# A minibinder against a glycosyltransferase from Phnomibacter ginsenosidimutans

A greasy surface bordered by charges poses a double problem: a binder must cover the nonpolar side chains closely while accommodating the ions beside them. This site on a glycosyltransferase from Phnomibacter ginsenosidimutans is such a surface, with aromatic rings and leucines lying among lysines and carboxylates.

Target sequence: MFMFSGVLEEHKQPLVAYQLFKTIAQAAPGARMVFCGGGYLQPVIEQMAAADGLAAHVHCTGSIPKDEMKRHYQSAHFLLFQSKSEGWPKAVAESMFWGAIPVTREVSIVPEMLGQGERGILTKPNDAVAAMAERVLALWNDKAACQHMSTLCMEWSREFTLDKFEADLKKLI

Starting binder: MTPEDLIDVLISGRIGYRPVDIDDPAELPDESRKLKRIVDIKFDNPDLSDDEIRKVVLDIFDE

The 63-residue binder meets the site with two helices and the long loop between them. Residues numbered up to 63 below are the binder's, and all higher numbers are the target's. Every structure and change in binding described here comes from a computational model, with nothing measured. Each step mutates the parent sequence, meaning the best design so far.

## The long loop and its neighbours

Step 1 combines Tyr17Ile and Leu28Pro, both in the loop. Tyr17 lies against the target's Trp88, Phe160 and Phe165 and hydrogen-bonds to Asp168 and the backbone of Lys164 and Phe165, while Leu28 touches Leu162. Predicted affinity is far lower, and the model finds no reliable binding arrangement. Isoleucine lacks tyrosine's ring and hydroxyl, and proline constrains the backbone, so either could be responsible.

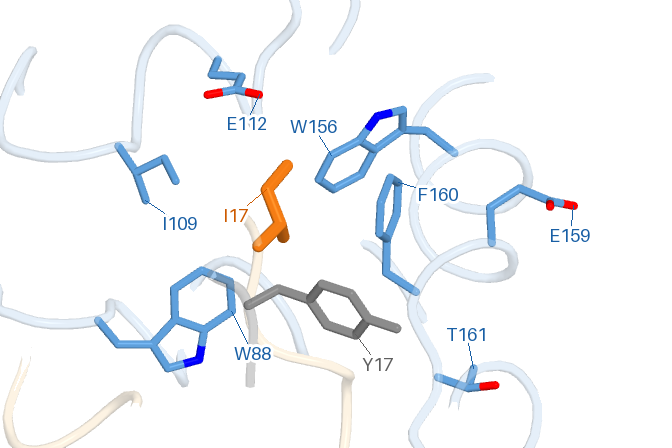
Tyr17Ile near Trp88, Glu159 and Phe160, with the old side chain gray, the new one orange and target residues blue. These views use one predicted model apiece and draw its polar contacts as dashes; the description keeps to bonds found in a majority of the models.

In step 2, Asp23Tyr changes a loop residue whose backbone hydrogen-bonds to the target's Lys66, and Ser32Glu changes a second-helix residue that hydrogen-bonds to Glu166. The pair has much lower predicted affinity, and its placement is uncertain. Glu32 would plausibly repel Glu166, although the bulky Tyr23 may also contribute.

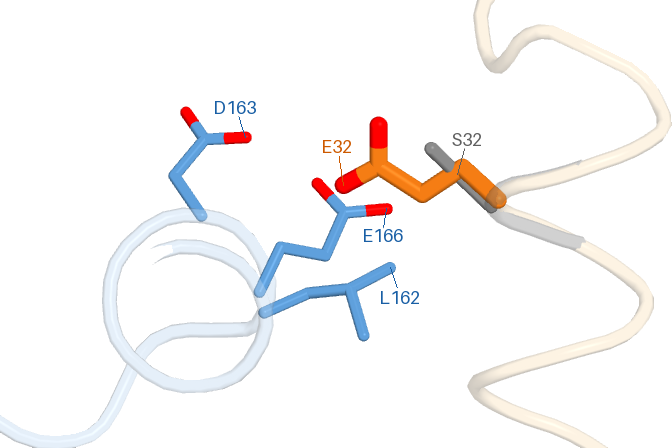
Ser32Glu beside Leu162, Asp163 and Glu166, with the variant overlaid on the parent's pose.

Step 3 pairs Val20Asn with Leu28Gln. Val20 nestles among the target's Ala93, Glu94, Phe97 and Phe160, sharing a backbone hydrogen bond with Phe160, and Leu28 rests on Leu162. Predicted affinity is lower. Asn20 keeps that bond and adds others to the backbone of Ser157 and Phe160, but loses valine's packing; Gln28 still touches Leu162. Elsewhere, Ile15 and Tyr17 lose some contacts, while Arg14 bonds to the Leu172 backbone. The new hydrogen bonds apparently do not repay the lost nonpolar contact.

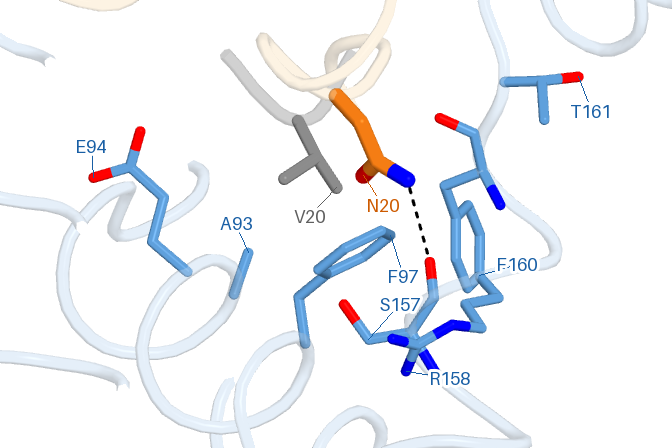
Val20Asn among Ala93, Glu94, Phe97, Ser157 and Phe160.

Step 4 makes Pro19Val alone, where the loop's proline ring sits against the target's Leu162 and Phe165. The result is a far lower predicted affinity, with no dependable model of the complex. Valine is also small and nonpolar, which suggests that proline supplies something more, perhaps a fixed backbone shape that positions its neighbours.

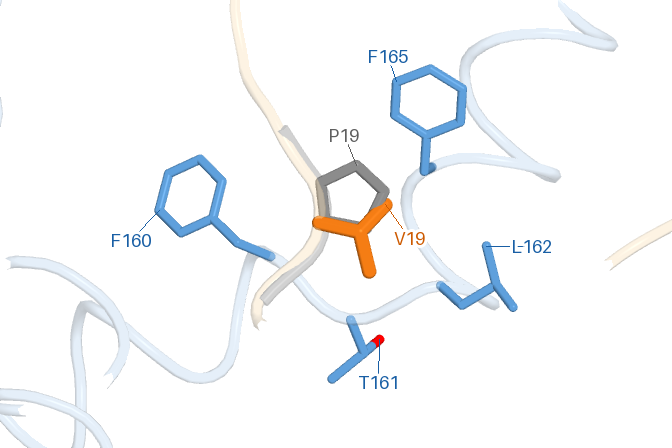
Pro19Val beside Phe160, Thr161, Leu162 and Phe165.

## The helical faces of the site

Step 5 introduces Leu35Glu in the second helix, at a residue that covers the target's Phe165, Glu166 and Leu169. Predicted affinity falls steeply, and the binder cannot be placed with confidence. A carboxylate here would probably give up water to sit among nonpolar groups, with a like charge next door.

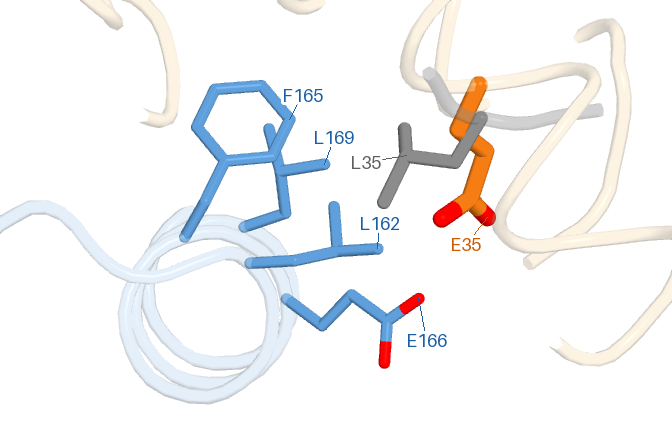
Leu35Glu facing Leu162, Phe165, Glu166 and Leu169.

Gly16Phe and Val20Lys make up step 6. The loop's Gly16 only grazes the target's Trp88, whereas Val20 fills the space by Ala93 and Phe97. This variant is far lower in predicted affinity and has no well-defined bound position. Lysine may be too long and charged for valine's niche, or the loop may need glycine's flexibility.

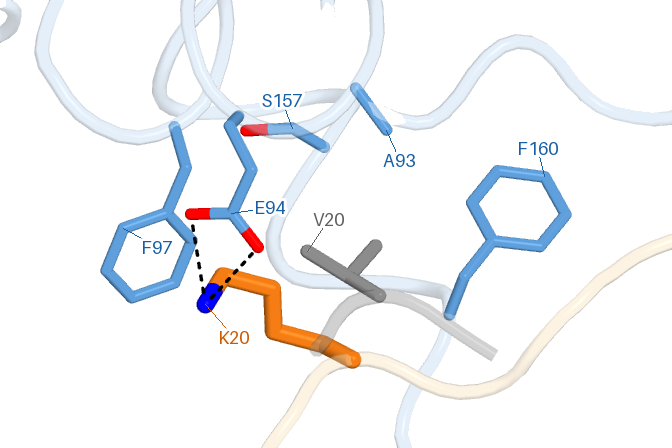
Val20Lys near Ala93, Glu94, Phe97 and Phe160.

Step 7 joins Met1Leu to Lys36Asp. The terminal Met1 touches the target's Leu169 and Ile173, and Lys36, in the second helix, leans on Leu162. Much lower predicted affinity follows, with no trustworthy arrangement to inspect. The first mutation is conservative, so suspicion falls on shortening Lys36 and reversing its charge, though this step cannot separate the two.

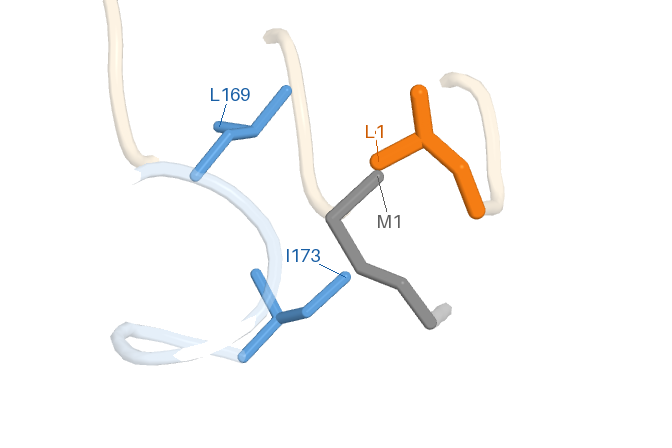
Met1Leu next to Leu169 and Ile173.

In step 8, Arg14Tyr accompanies Pro19Val. The loop's Arg14 hardly reaches the target's Leu172, while Pro19 contacts Leu162 and Phe165. Predicted affinity is far lower, and the docking is unresolved. Pro19Val does as much alone, so all that can be said of Tyr14 is that it brings no rescue.

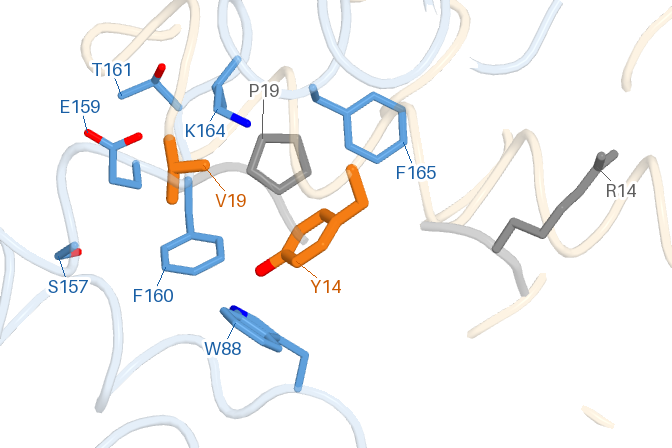
Pro19Val and Arg14Tyr overlaid on the parent's pose, with target residues including Trp88, Phe160 and Phe165.

## Around Trp88, Leu172 and the loop's footing

Step 9, Phe43Trp, enlarges a second-helix ring that rests on the target's Trp88. Predicted affinity is essentially unchanged, and the parent sequence stays. Trp43 keeps the contact and also reaches Gly87, so this edge seems to have room for a larger ring without rewarding it.

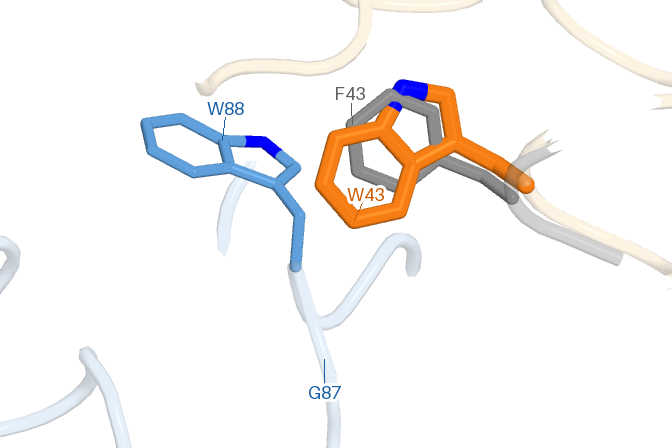
Phe43Trp beside Gly87 and Trp88.

Step 10 mutates adjacent loop residues with Arg14Phe and Ile15Lys. Arg14 merely brushes the target's Leu172, but Ile15 lies across Phe165, Asp168, Leu169 and Leu172. Together they give lower predicted affinity. Phe14 takes up contact with Phe165, Leu169 and Leu172, Lys15 makes no lasting contact, and Leu6 and Val9 in the first helix leave Leu169. The ring appears to be an imperfect substitute for isoleucine, and new like-charge approaches, Glu31 to Glu166 and Lys36 to Lys66, may add to the cost.

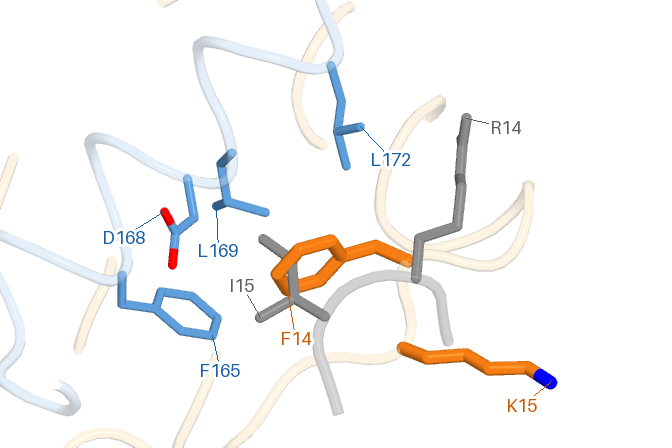
Arg14Phe and Ile15Lys by Phe165, Asp168, Leu169 and Leu172.

Step 11 applies Pro19Met and Val20Ala to the loop segment spanning the target's Leu162, Phe165, Phe160 and Phe97. Predicted affinity drops sharply, leaving no credible bound model. Both replacements are nonpolar, so shape probably matters: methionine lacks proline's rigidity, and alanine fills less space than valine.

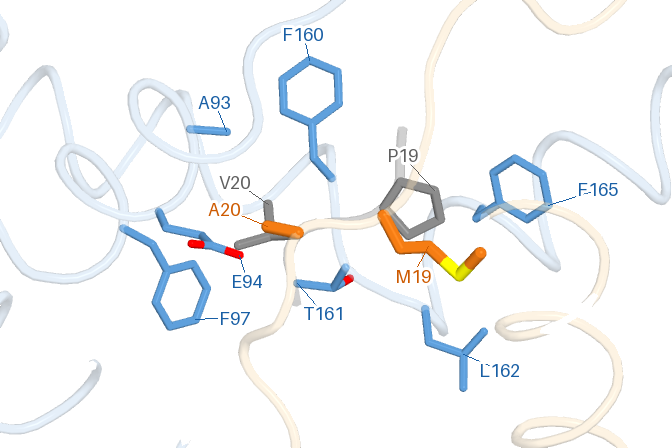
Pro19Met and Val20Ala near Ala93, Phe97, Phe160, Leu162 and Phe165.

Step 12 is Arg18Gln. This loop arginine lies on the target's Trp88 and hydrogen-bonds to it through the backbone, with its positive charge close to Lys90. Predicted affinity is higher, and the variant becomes the parent sequence. Gln18 preserves both Trp88 interactions. Nearby, Pro19 gains Thr161, and Asp21 gains a backbone hydrogen bond to Glu94 while losing its packing on Lys90. Relief of repulsion from Lys90 is the likely benefit.

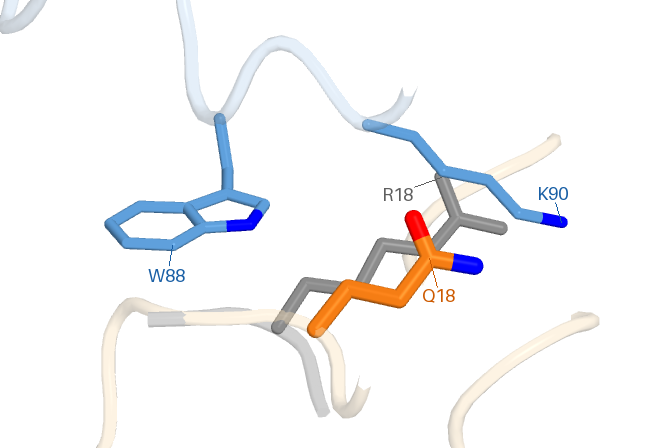
Arg18Gln beside Trp88 and Lys90.

## The surface around Leu162 and Phe165

Step 13 makes Lys36Leu on the Gln18 parent, where the lysine touches the target's Leu162. Here predicted affinity is far lower. Leu36 still meets Leu162, and Asp40 gains a salt bridge to Lys90. However, the new Pro19 and Asp21 contacts disappear, as does one that the parent's Leu35 makes with Leu162. The interface seems to shift, but these changes do not clearly explain so large a fall.

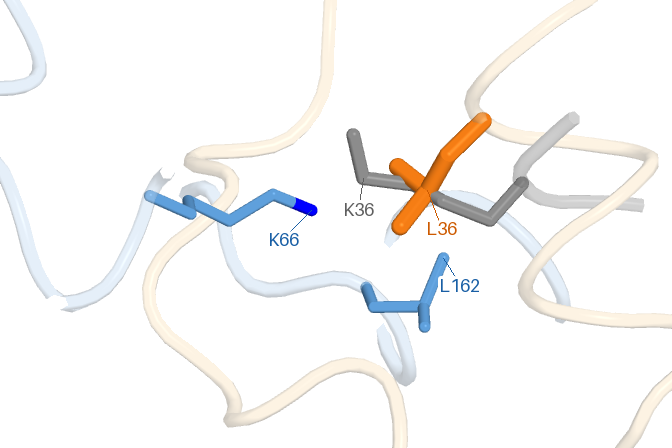
Lys36Leu with Lys66 and Leu162.

Step 14 replaces the same Leu162-facing lysine with a short polar residue, Lys36Asn. Again the predicted affinity is far lower. Asn36 maintains the contact, and only Leu35's contact with Leu162 is lost, which accounts for little. Since nonpolar, neutral polar and acidic replacements all occur in poor variants, lysine's length or positive charge may be what counts.

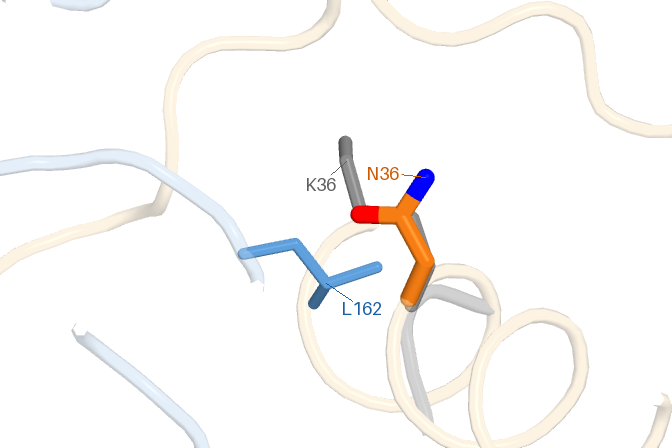
Lys36Asn next to Leu162.

Step 15 combines Ile22Lys in the loop with Leu35Ile in the second helix. Ile22 lies on the target's Phe97 and Trp98, and Leu35 touches Leu162, Phe165, Glu166 and Leu169. The variant has higher predicted affinity, and both mutations pass into the parent sequence. Lys22 keeps both rings and adds Thr161, while Ile35 retains only Phe165 and Glu166. Lysine can lay its hydrocarbon stem on aromatic rings while its charge stays hydrated, which may help, but neither mutation can be credited alone. Losing the contact between position 35 and Leu162 is evidently tolerable.

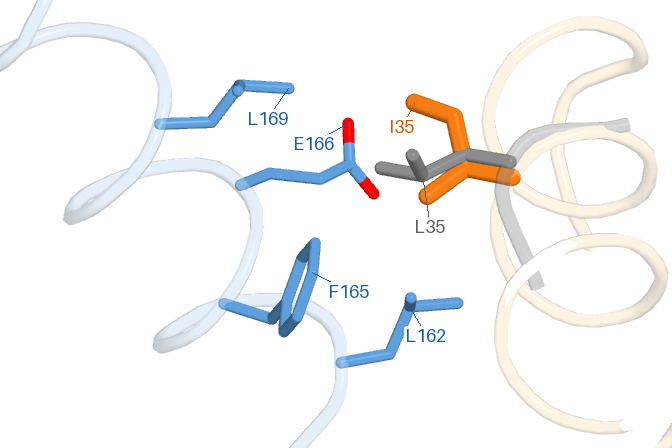
Leu35Ile facing Leu162, Phe165, Glu166 and Leu169.

Step 16 is Tyr17Leu, at the loop residue that sits among the target's Trp88, Phe160 and Phe165 and hydrogen-bonds to Asp168 and the nearby backbone. Predicted affinity is far lower, and no convincing complex emerges. With tyrosine's removal isolated, aliphatic bulk appears unable to replace its ring and hydroxyl, consistent with step 1.

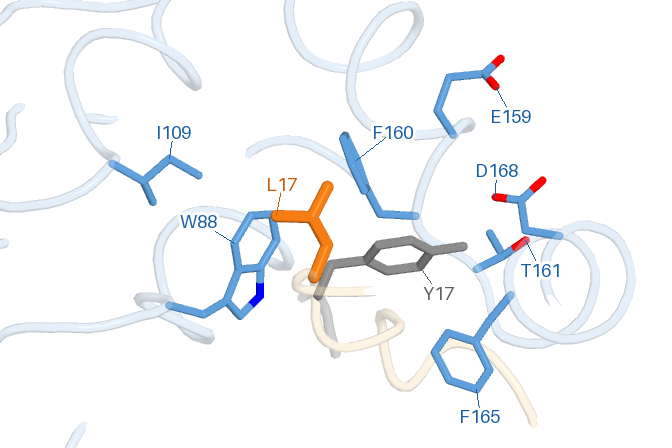
Tyr17Leu among Trp88, Phe160, Phe165 and Asp168.

## The whole interface

The best design is that of step 15, carrying Arg18Gln, Ile22Lys and Leu35Ile. Its predicted affinity is far higher than that of the starting binder, and its interface is modelled with confidence.

Final binder: MTPEDLIDVLISGRIGYQPVDKDDPAELPDESRKIKRIVDIKFDNPDLSDDEIRKVVLDIFDE

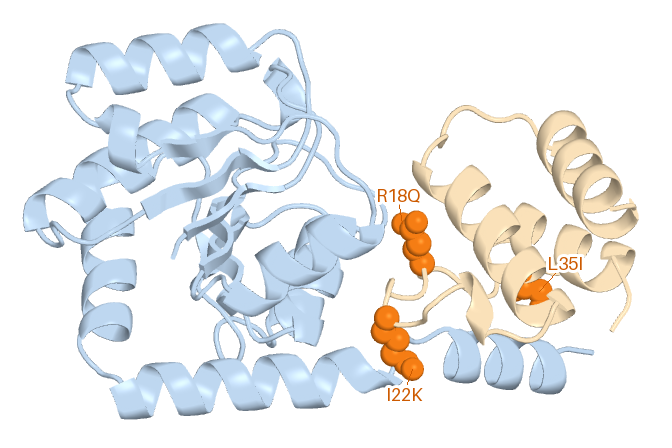
The final complex, with the target pale blue, the binder pale orange and the side chains that differ from the start as orange spheres.

## What the target asks of a binder

The predictions favor a precisely shaped loop laid across the target's aromatic residues. The firmest preferences are tyrosine at 17, pairing ring contacts with hydrogen bonds, and proline at 19, against Leu162 and Phe165. Compact, branched nonpolar residues appear to suit position 15, over Leu169 and Leu172, and position 20, beside Ala93 and Phe97, though both are mutated only in combination.

In the second helix, the predictions favor leucine or isoleucine at 35 and lysine at 36, the latter for reasons the contacts leave unclear. Position 43 accepts phenylalanine or tryptophan against Trp88. At the rim, neutral glutamine outperforms arginine at 18, near Lys90, and lysine at 22 is compatible with Phe97 and Trp98. The final model also pairs Asp21 with Lys66 and Lys90, and Asp40 with Lys66.

The changes to avoid are aliphatic replacements for Tyr17, loss of Pro19 or Lys36, an acid at 35 or probably at 32 beside Glu166, and polar or charged groups at 15 and 20. Added contacts alone do not ensure higher predicted affinity; the modelled site favors side chains that match its local shape and charge.